Editing a Minibinder Against the Pilus Biosynthesis Protein PilZ

The target is PilZ from Pseudoalteromonadaceae, possibly a single domain of the protein: MQELLVDIEDQDELYRSYMPFLKSGGIFIKTNTRFDMGAAVSLRIMLPDALEEEEATGKVVWITPQGAQNSNPPGIGVSFDTEFELLNDKIVKLLGTALNHDKPTYTM

The starting design is a helical minibinder of 93 residues: SMSYEEIKELMEKLLIDFFKENFKDEKLVERLSKNIMRQIDEYFDEGMDSLEEFLDSIQEFINDDDSEDNPSLKAVLIFLQEELEEMEEEEEQ

Predicted structure:
Amino acid sequence: MQELLVDIEDQDELYRSYMPFLKSGGIFIKTNTRFDMGAAVSLRIMLPDALEEEEATGKVVWITPQGAQNSNPPGIGVSFDTEFELLNDKIVKLLGTALNHDKPTYTM
Amino acid sequence: SMSYEEIKELMEKLLIDFFKENFKDEKLVERLSKNIMRQIDEYFDEGMDSLEEFLDSIQEFINDDDSEDNPSLKAVLIFLQEELEEMEEEEEQ
């Protein structure tokens, strides 16, 4: 299982990375590393203003190739495994009303 | 045994099942799956008339150096190849 280190500097980056349309939530990770669809990954996530990393596991459900027409960076979307509801809830709380906006993200 | 049209329907079902496991919205699942199927149609020959022939064609695409120019489609085809091979084994008695 490949481990990914994810540093999310601020709420704007968190908003752009977050994938609310996934059942358990998930995040988009900018990377040029190749992954297979459905691959299991381990995550170490530094949320904005956090003192400690969050640990999670998930699977790849989204791939943005290099050179995407809409200027989205290359990377992967990782769906959190179901046991990480607390992490997902924390992200939702950090984003608050920003989730109601139609601003572009790295995915949708 | 299976026509190309039947193989496409099976692949789309496999994609829908995969995305439904992780995505909330069925309309989004359908849109993602159809978009992937459109890309597959651009690379593969409508004249194929067996699953074995199609699986060989997927393997040739995956092994071709040019497939590295489309890594997202390559990743999806690897997933579909594995699923199709598993389904074929389960149907054999």
């Amino acid at each position: 299982m490949q481990e990914l280190l994810v540093d999310i500097e601020d709420q704007d980056e968190l908003y752009r990375s977050y994938m609310p349309f996934l059942k358990s939530g998930g995040i988009f990770i900018k990377t040029n590393t190749r992954f297979d669809m459905g691959a299991a990954v381990s995550l170490r996530i530094m949320l904005p203003d956090a003192l400690e990393e969050e640990e999670a596991t998930g699977k790849v459900v989204w791939i943005t190739p290099q050179g995407a027409q809409n200027s989205n960076p290359p990377g992967i979307g990782v769906s959190f495994d179901t046991e990480f509801e607390l992490l997902n809830d924390k992200i939702v709380k950090l984003l608050g009303t920003a989730l109601n906006h139609d601003k572009p993200t790295y995915t949708m | 045994s299976m026509s190309y049209e039947e193989i496409k329907e099976l692949m789309e079902k496999l994609l829908i099942d995969f995305f439904k496991e992780n995505f909330k919205d069925e309309k989004l699942v359908e849109r993602l799956s159809k978009n992937i199927m459109r890309q597959i149609d651009e690379y593969f020959d409508e004249g194929m008339d067996s699953l074995e022939e199609f699986l060989d064609s997927i393997q040739e695409f995956i092994n071709d150096d040019d497939s590295e120019d489309n890594p997202s489609l390559k990743a999806v085809l690897i997933f579909l190849q594995e699923e199709l091979e598993e389904m074929e084994e389960e149907e054999e008695q």

The site on PilZ includes strand residues Gly38, Lys59 to Ile63 and Ser79, together with loop residues Pro20 to Lys23, Arg34 to Met37, Pro65 and Met108. The binder faces it mainly with helix 1, the following loop and helix 4. All structures and outcomes described here come from computation, and none from experiment. Each step edits the binder and is compared with the baseline, the best design up to that point.

The first step, Phe19Leu, edits a helix 1 residue that only grazes target Val61. The score is essentially unchanged. Leu19 makes no lasting contact, while binder Phe18 gains one with target Lys59, so the ring at position 19 seems dispensable. The edit is not kept.

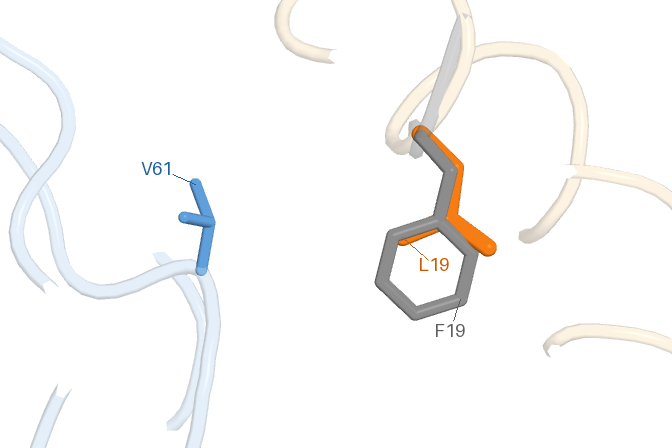
Phe19Leu beside target Val61, with the old side chain in gray, the new one in orange and target residues in blue. Throughout, dashed lines are the polar contacts of just the one model drawn; the text counts only contacts that most of the models share.

Glu68Gln + Phe79Tyr alters a loop residue that forms a salt bridge with target Arg34 and a helix 4 residue that brushes target Met37. Predicted binding stays about level, and the baseline stands. Gln68 hydrogen-bonds to the same arginine, which may make up for the lost charge, and Tyr79 remains peripheral.

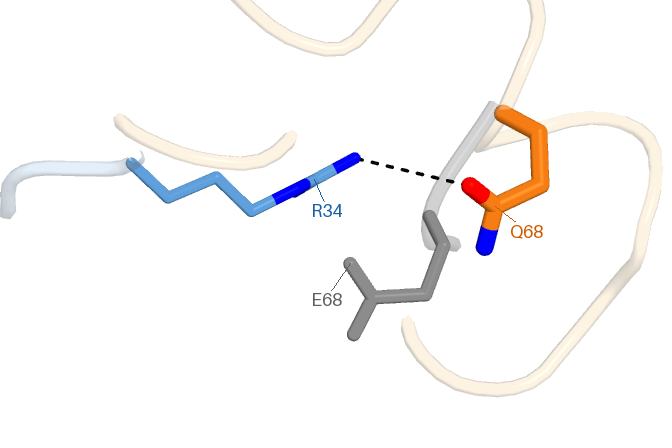
Glu68Gln with target Arg34.

In Phe18Tyr + Ile78Leu, the original phenylalanine of helix 1 lies against target Met37, Gly38 and Val61, and the isoleucine of helix 4 skims target Asp36. The variant is far inferior by the score, and no reliable complex is modelled. A hydroxyl could be hard to bury in this nonpolar patch, although the two edits cannot be separated.

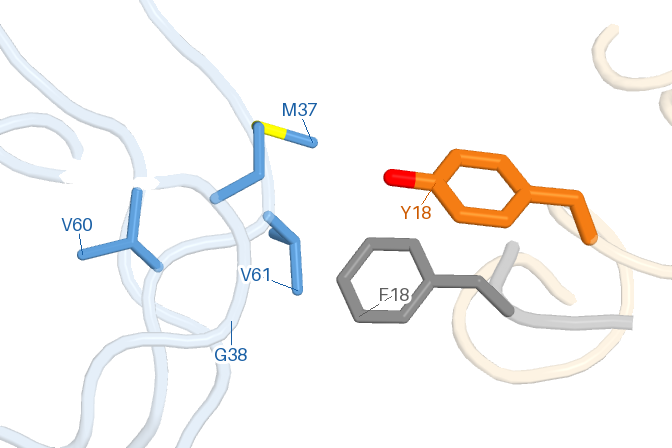
Phe18Tyr among target Met37, Gly38, Val60 and Val61.

Next comes Asn22Met + Ala75Val. Binder Asn22, in helix 1, rests against target Val61 and Ser79, hydrogen-bonds to that serine and makes a backbone hydrogen bond with target Lys23; Ala75, in helix 4, sits against target Asp36. The pair is predicted to destabilize the complex severely, leaving the binder's placement uncertain. Methionine lacks the polar amide, and branched valine may crowd a tight spot; either could be responsible.

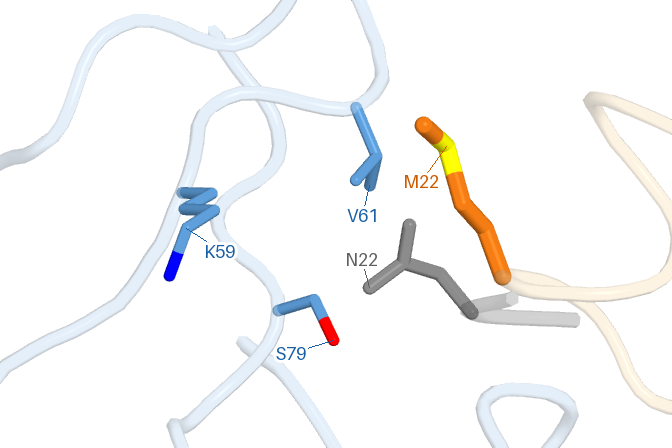
Asn22Met near target Lys59, Val61 and Ser79.

Phe18Leu, made alone, replaces the ring that covers target Met37, Gly38 and Val61. This design is predicted to bind more weakly, and its binding mode cannot be assigned with confidence. Since leucine is also hydrophobic, shape probably matters: glycine has no side chain and leaves a surface that a broad, flat ring can cover well.

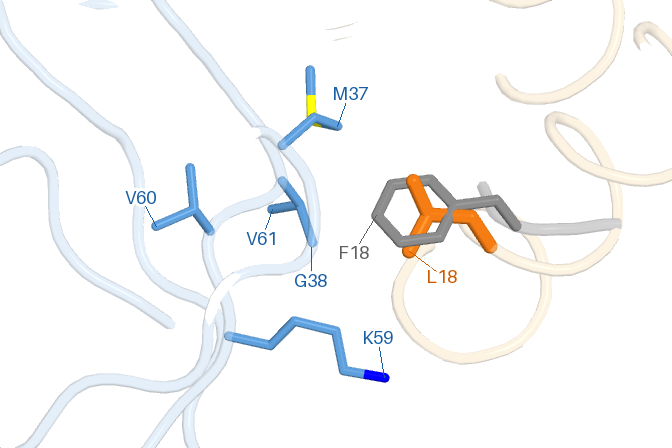
Phe18Leu with target Met37, Gly38, Lys59, Val60 and Val61.

Phe19Leu + Lys74Arg combines the edit at the edge of target Val61 with one in helix 4, where the lysine lies near the similarly charged target Arg34. The score hardly moves, and neither edit is retained. Neither new residue holds a contact with PilZ, which suggests that both positions are marginal.

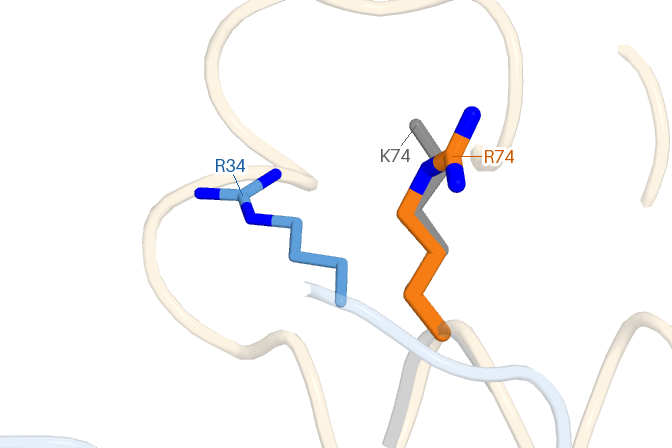
Lys74Arg near target Arg34.

Phe18Asn + Arg31Asp changes the ring over target Met37, Gly38 and Val61, along with a helix 2 arginine that just reaches target Met108. Much weaker binding is predicted, with no dependable structure for the complex. A small polar residue is a plausible mismatch for the nonpolar patch, but the charge reversal at position 31 may contribute.

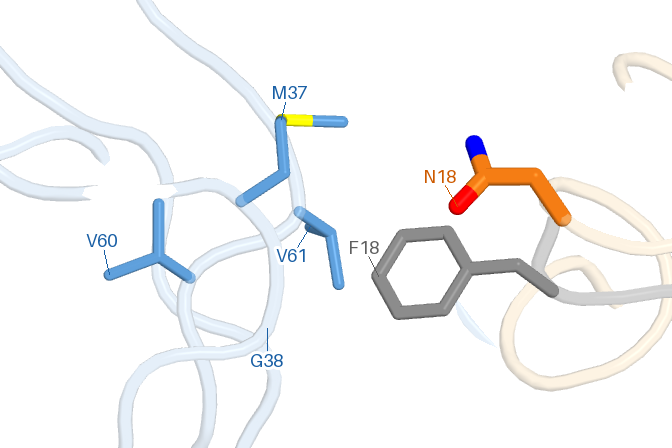
Phe18Asn against target Met37, Gly38, Val60 and Val61.

Ser72Thr adds a methyl group to a helix 4 residue in light contact with target Ile63 and Pro65. It is neither superior nor inferior by the score. Thr72 settles against Ile63, and binder Glu68 gains a hydrogen bond to target Arg34 involving the backbone, but these additions apparently count for little. Serine stays.

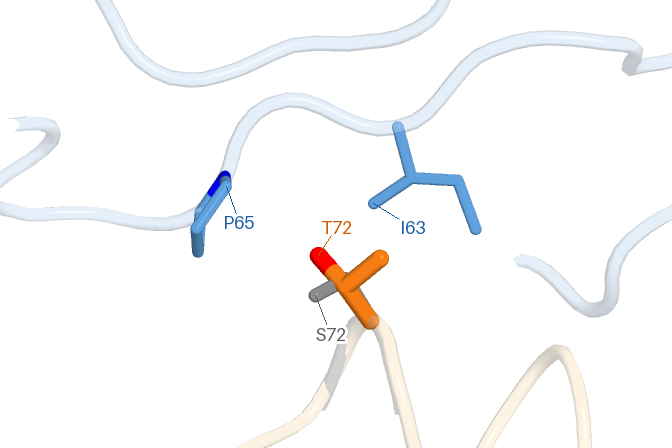
Ser72Thr beside target Ile63 and Pro65.

Asn22His replaces the amide that lies by target Val61 and hydrogen-bonds to target Ser79, at a position whose backbone bonds to target Lys23. The design is predicted to bind much more tightly and becomes the baseline. His22 preserves all of these interactions and also reaches target Lys59. Elsewhere, binder Val76 meets target Met37, while binder Glu21 loses its salt bridge to Lys59 and binder Leu28 leaves target Phe21. The imidazole probably suits the site because it offers a flat surface to the strands while still hydrogen-bonding to the serine.

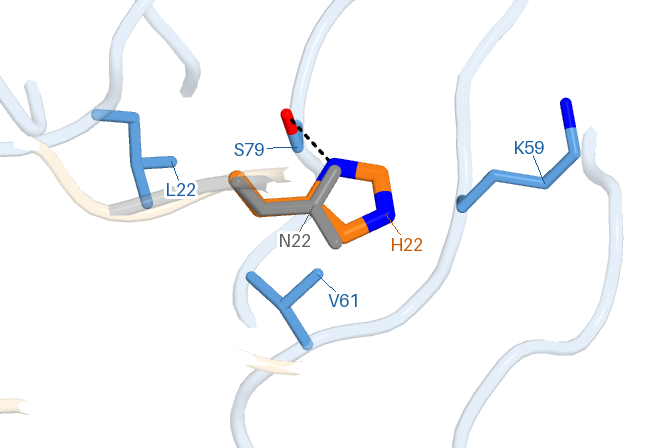
Asn22His with target Leu22, Lys59, Val61 and Ser79.

On this baseline, Phe18Gln + Glu21Asp edits the ring on target Met37, Gly38 and Val61 and a glutamate that now only grazes target Lys23. By the score the result is far inferior, and the model finds no trustworthy arrangement. Given the earlier edits at position 18, loss of the ring is the likelier cause, though it is not isolated here.

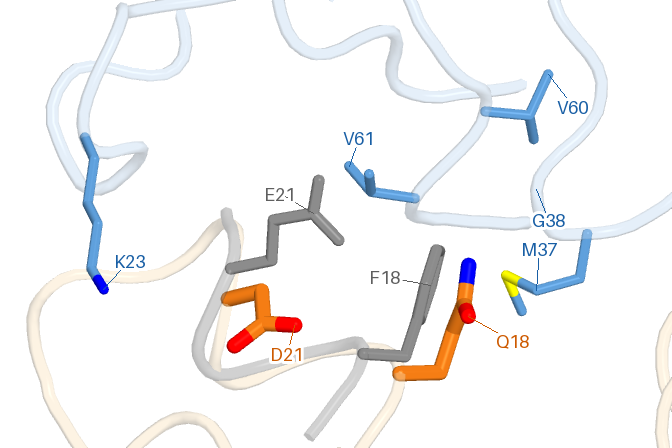
Phe18Gln + Glu21Asp near target Lys23, Met37, Gly38, Val60 and Val61.

His22Tyr enlarges the ring that lies against target Lys59, Val61 and Ser79 and hydrogen-bonds to the serine. The edit is predicted to destabilize the complex. Tyr22 keeps the packing and the backbone bond to target Lys23 but loses the bond to Ser79. Binder Ala75 and Ile78 also part from target Asp36, although binder Phe19 gains target Met37 and binder Leu28 regains target Phe21. A ring alone thus seems insufficient without a suitably placed polar atom.

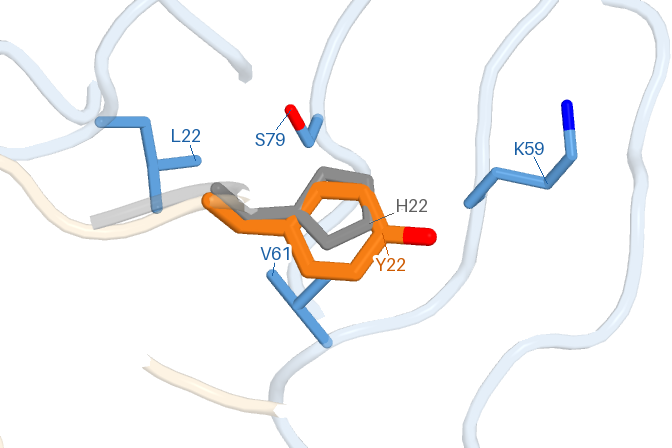
His22Tyr with target Leu22, Lys59, Val61 and Ser79.

Lys24Arg concerns the loop after helix 1. The lysine lies along target Phe21, Leu22 and Lys23, hydrogen-bonds to the backbone of target Pro20, and bonds through its own backbone to that of Phe21. Predicted binding is about the same, so lysine is retained. Arg24 keeps these contacts and adds hydrogen bonds to the backbone of target Leu22 and Lys23, suggesting that either long, positive side chain serves.

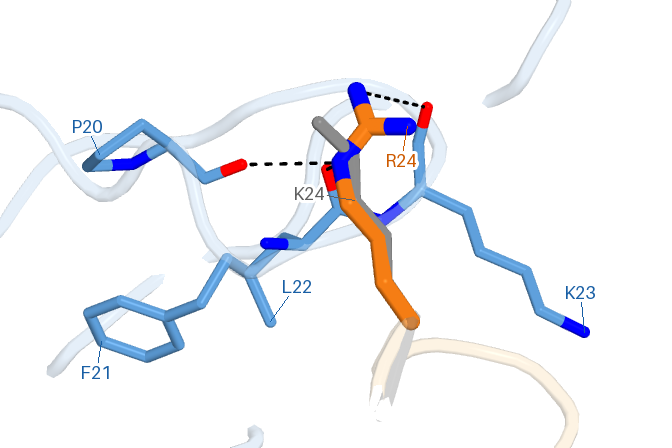
Lys24Arg along target Pro20, Phe21, Leu22 and Lys23.

Lys24Glu + Ala75Ser reverses the charge beside that same target loop and adds a hydroxyl to the alanine facing target Asp36. The variant is inferior by the score. Glu24 keeps the backbone bond to target Phe21 and contact with target Lys23, but loses the bond to Pro20 and the packing against Phe21 and Leu22. Ser75 gains a hydrogen bond to the backbone of target Phe35, and binder Phe19 reaches target Met37. Glutamate is the more likely cause, since a carboxylate cannot donate hydrogen bonds to backbone carbonyls.

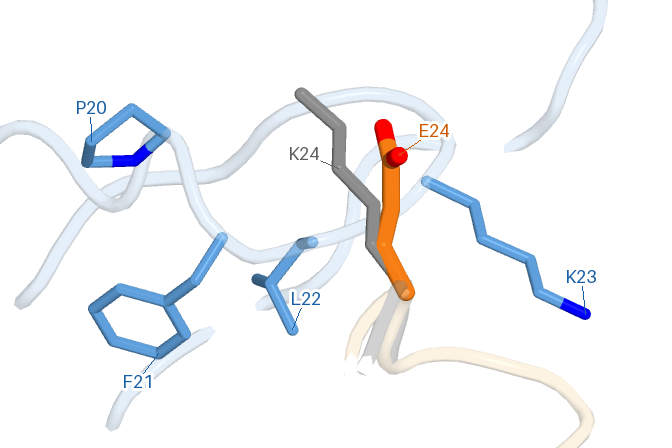
Lys24Glu along target Pro20, Phe21, Leu22 and Lys23.

Pro71Asp + Ile78Lys edits helix 4, where the proline now rests against target Arg34 and Pro65 and the isoleucine against target Asp36. Together they are predicted to stabilize the complex, and both enter the baseline. Asp71 forms a salt bridge with Arg34, replacing the one from binder Glu68, and Lys78 stays against Asp36 without forming such a bridge. Each new charge complements its target neighbor, which may explain the gain, but neither edit is tested alone.

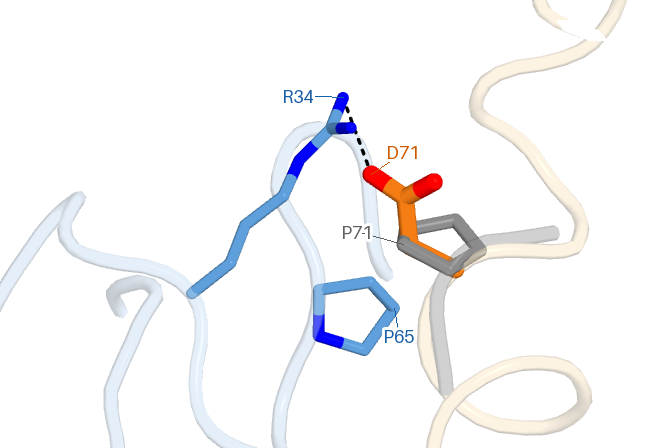
Pro71Asp with target Arg34 and Pro65.

Glu88Lys reverses a charge farther along helix 4, at a residue with no persistent contact with PilZ. The design is predicted to bind far more weakly. Lys88 makes no lasting contact either, yet the binder sits differently on the target. Local contacts do not explain this result.

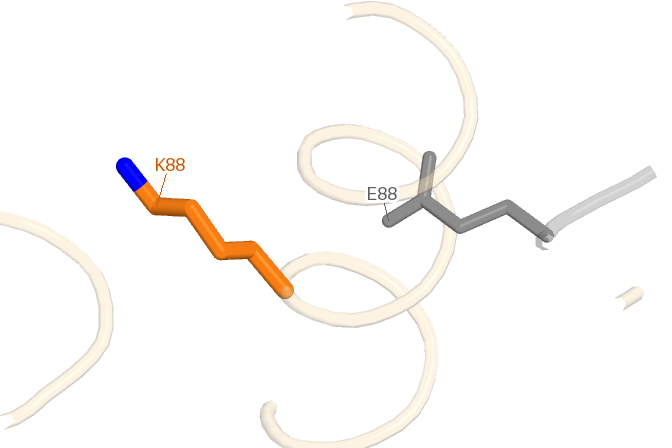
Glu88Lys, with the old binder overlaid on the new pose and no target residue close enough to draw.

Phe54Met changes a helix 3 residue that is also out of regular contact with the target. The score shows no real difference, and the edit is dropped. Met54 likewise stays clear of PilZ, so this hydrophobic exchange appears to be tolerated.

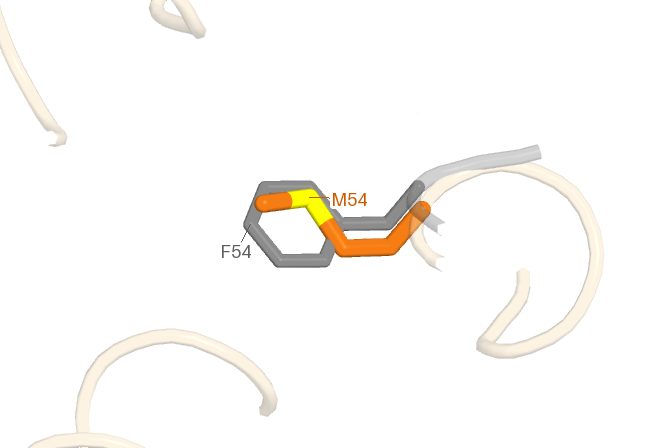
Phe54Met, with no target residue near enough to be shown.

Ala75Ser + Lys78Ala edits two residues lying against target Asp36, the first of which now also makes a backbone hydrogen bond with target Met37. The predicted stability of the complex is little changed, and the baseline holds. These contacts persist, Ser75 again bonds to the backbone of target Phe35, binder Phe19 touches Met37, and binder Glu82 is no longer close to the like charge of Asp36. Unless the edits offset each other, this points to Asp71 as the source of the earlier gain and to Glu24 as the source of the earlier loss.

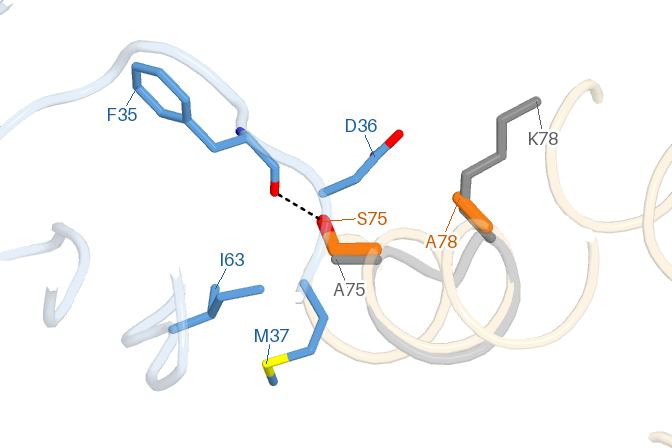
Ala75Ser + Lys78Ala near target Phe35, Asp36, Met37 and Ile63.

Phe18Leu + Phe23Tyr alters both the ring on target Met37, Gly38 and Val61 and a loop phenylalanine nestled among target Phe21, Leu22, Val61 and Trp62. The combination is far inferior by the score. The binder repositions, and its Phe19 takes over the patch that Leu18 vacates. Tyr23 hydrogen-bonds to the backbone of Val61 but loses Trp62. Binder His22 no longer lies against target Lys59 and Ser79, and binder Lys20 loses its hydrogen bond to target Lys23. Because Phe18Leu is unfavorable alone, the cost of the tyrosine remains uncertain.

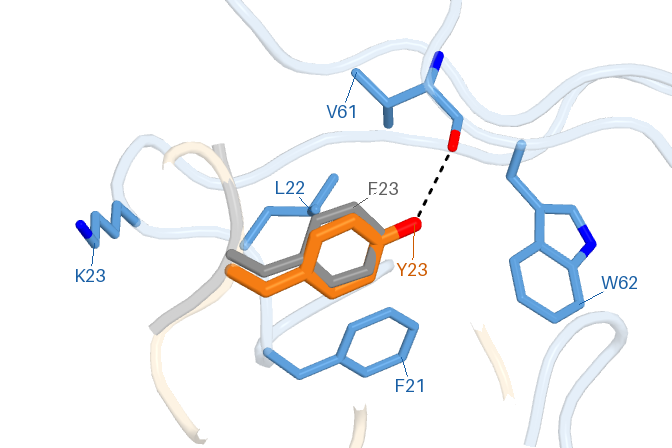
Phe23Tyr among target Phe21, Leu22, Lys23, Val61 and Trp62.

Phe23Glu + Phe79Trp replaces the ring enclosed by target Phe21, Leu22, Val61 and Trp62, and enlarges the one now resting on target Met37. The edits are predicted to destabilize the complex greatly, and no convincing bound structure emerges. Burying a carboxylate among hydrophobic residues is probably costly, although the bulk of tryptophan may also matter.

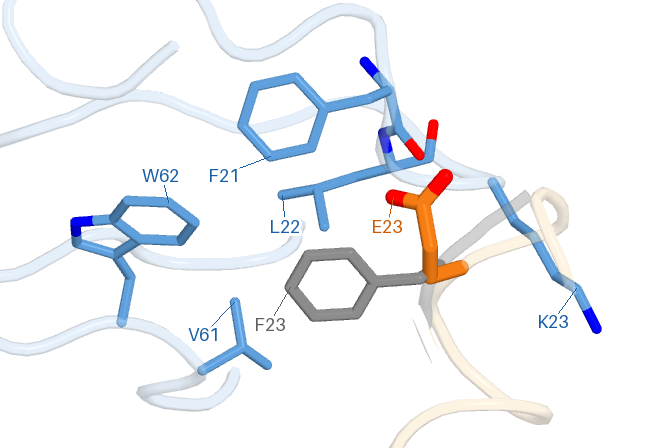
Phe23Glu, with the variant overlaid on the earlier design's pose, among target Phe21, Leu22, Lys23, Val61 and Trp62.

The best design overall carries Asn22His + Pro71Asp + Ile78Lys. It is far superior to the start by the score, and its interface is modelled with confidence.

Its sequence is: SMSYEEIKELMEKLLIDFFKEHFKDEKLVERLSKNIMRQIDEYFDEGMDSLEEFLDSIQEFINDDDSEDNDSLKAVLKFLQEELEEMEEEEEQ

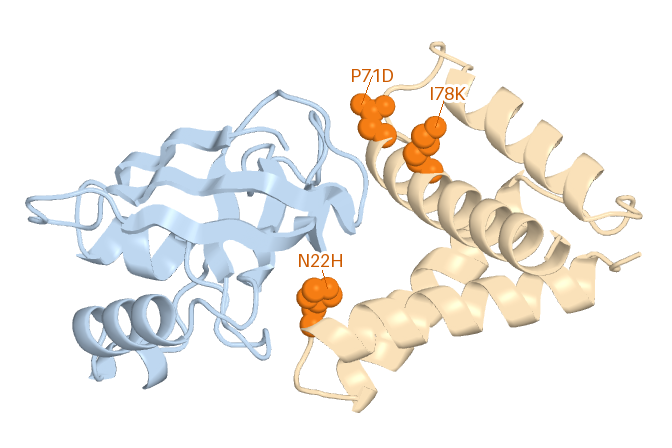
The final complex, with PilZ in pale blue, the binder in pale orange and the side chains that differ from the start as orange spheres.

The predictions favor an interface built on the end of helix 1 and the adjoining loop. Binder position 18 calls for phenylalanine over target Met37, Gly38 and Val61. Position 22 does best with histidine, a compact ring that also hydrogen-bonds to target Ser79. Phenylalanine at 23 fills the hydrophobic pocket by target Trp62, though it is never edited alone, and lysine or arginine at 24 supplies hydrogen bonds to the target backbone around Pro20. Helix 4 appears to add support through aspartate at 71, facing target Arg34, and a small residue at 75, with more freedom at 72 and 78. The same predictions argue against smaller or polar residues at 18, tyrosine at 22 and lysine at 88 and, less certainly, against negative charge at 23 or 24.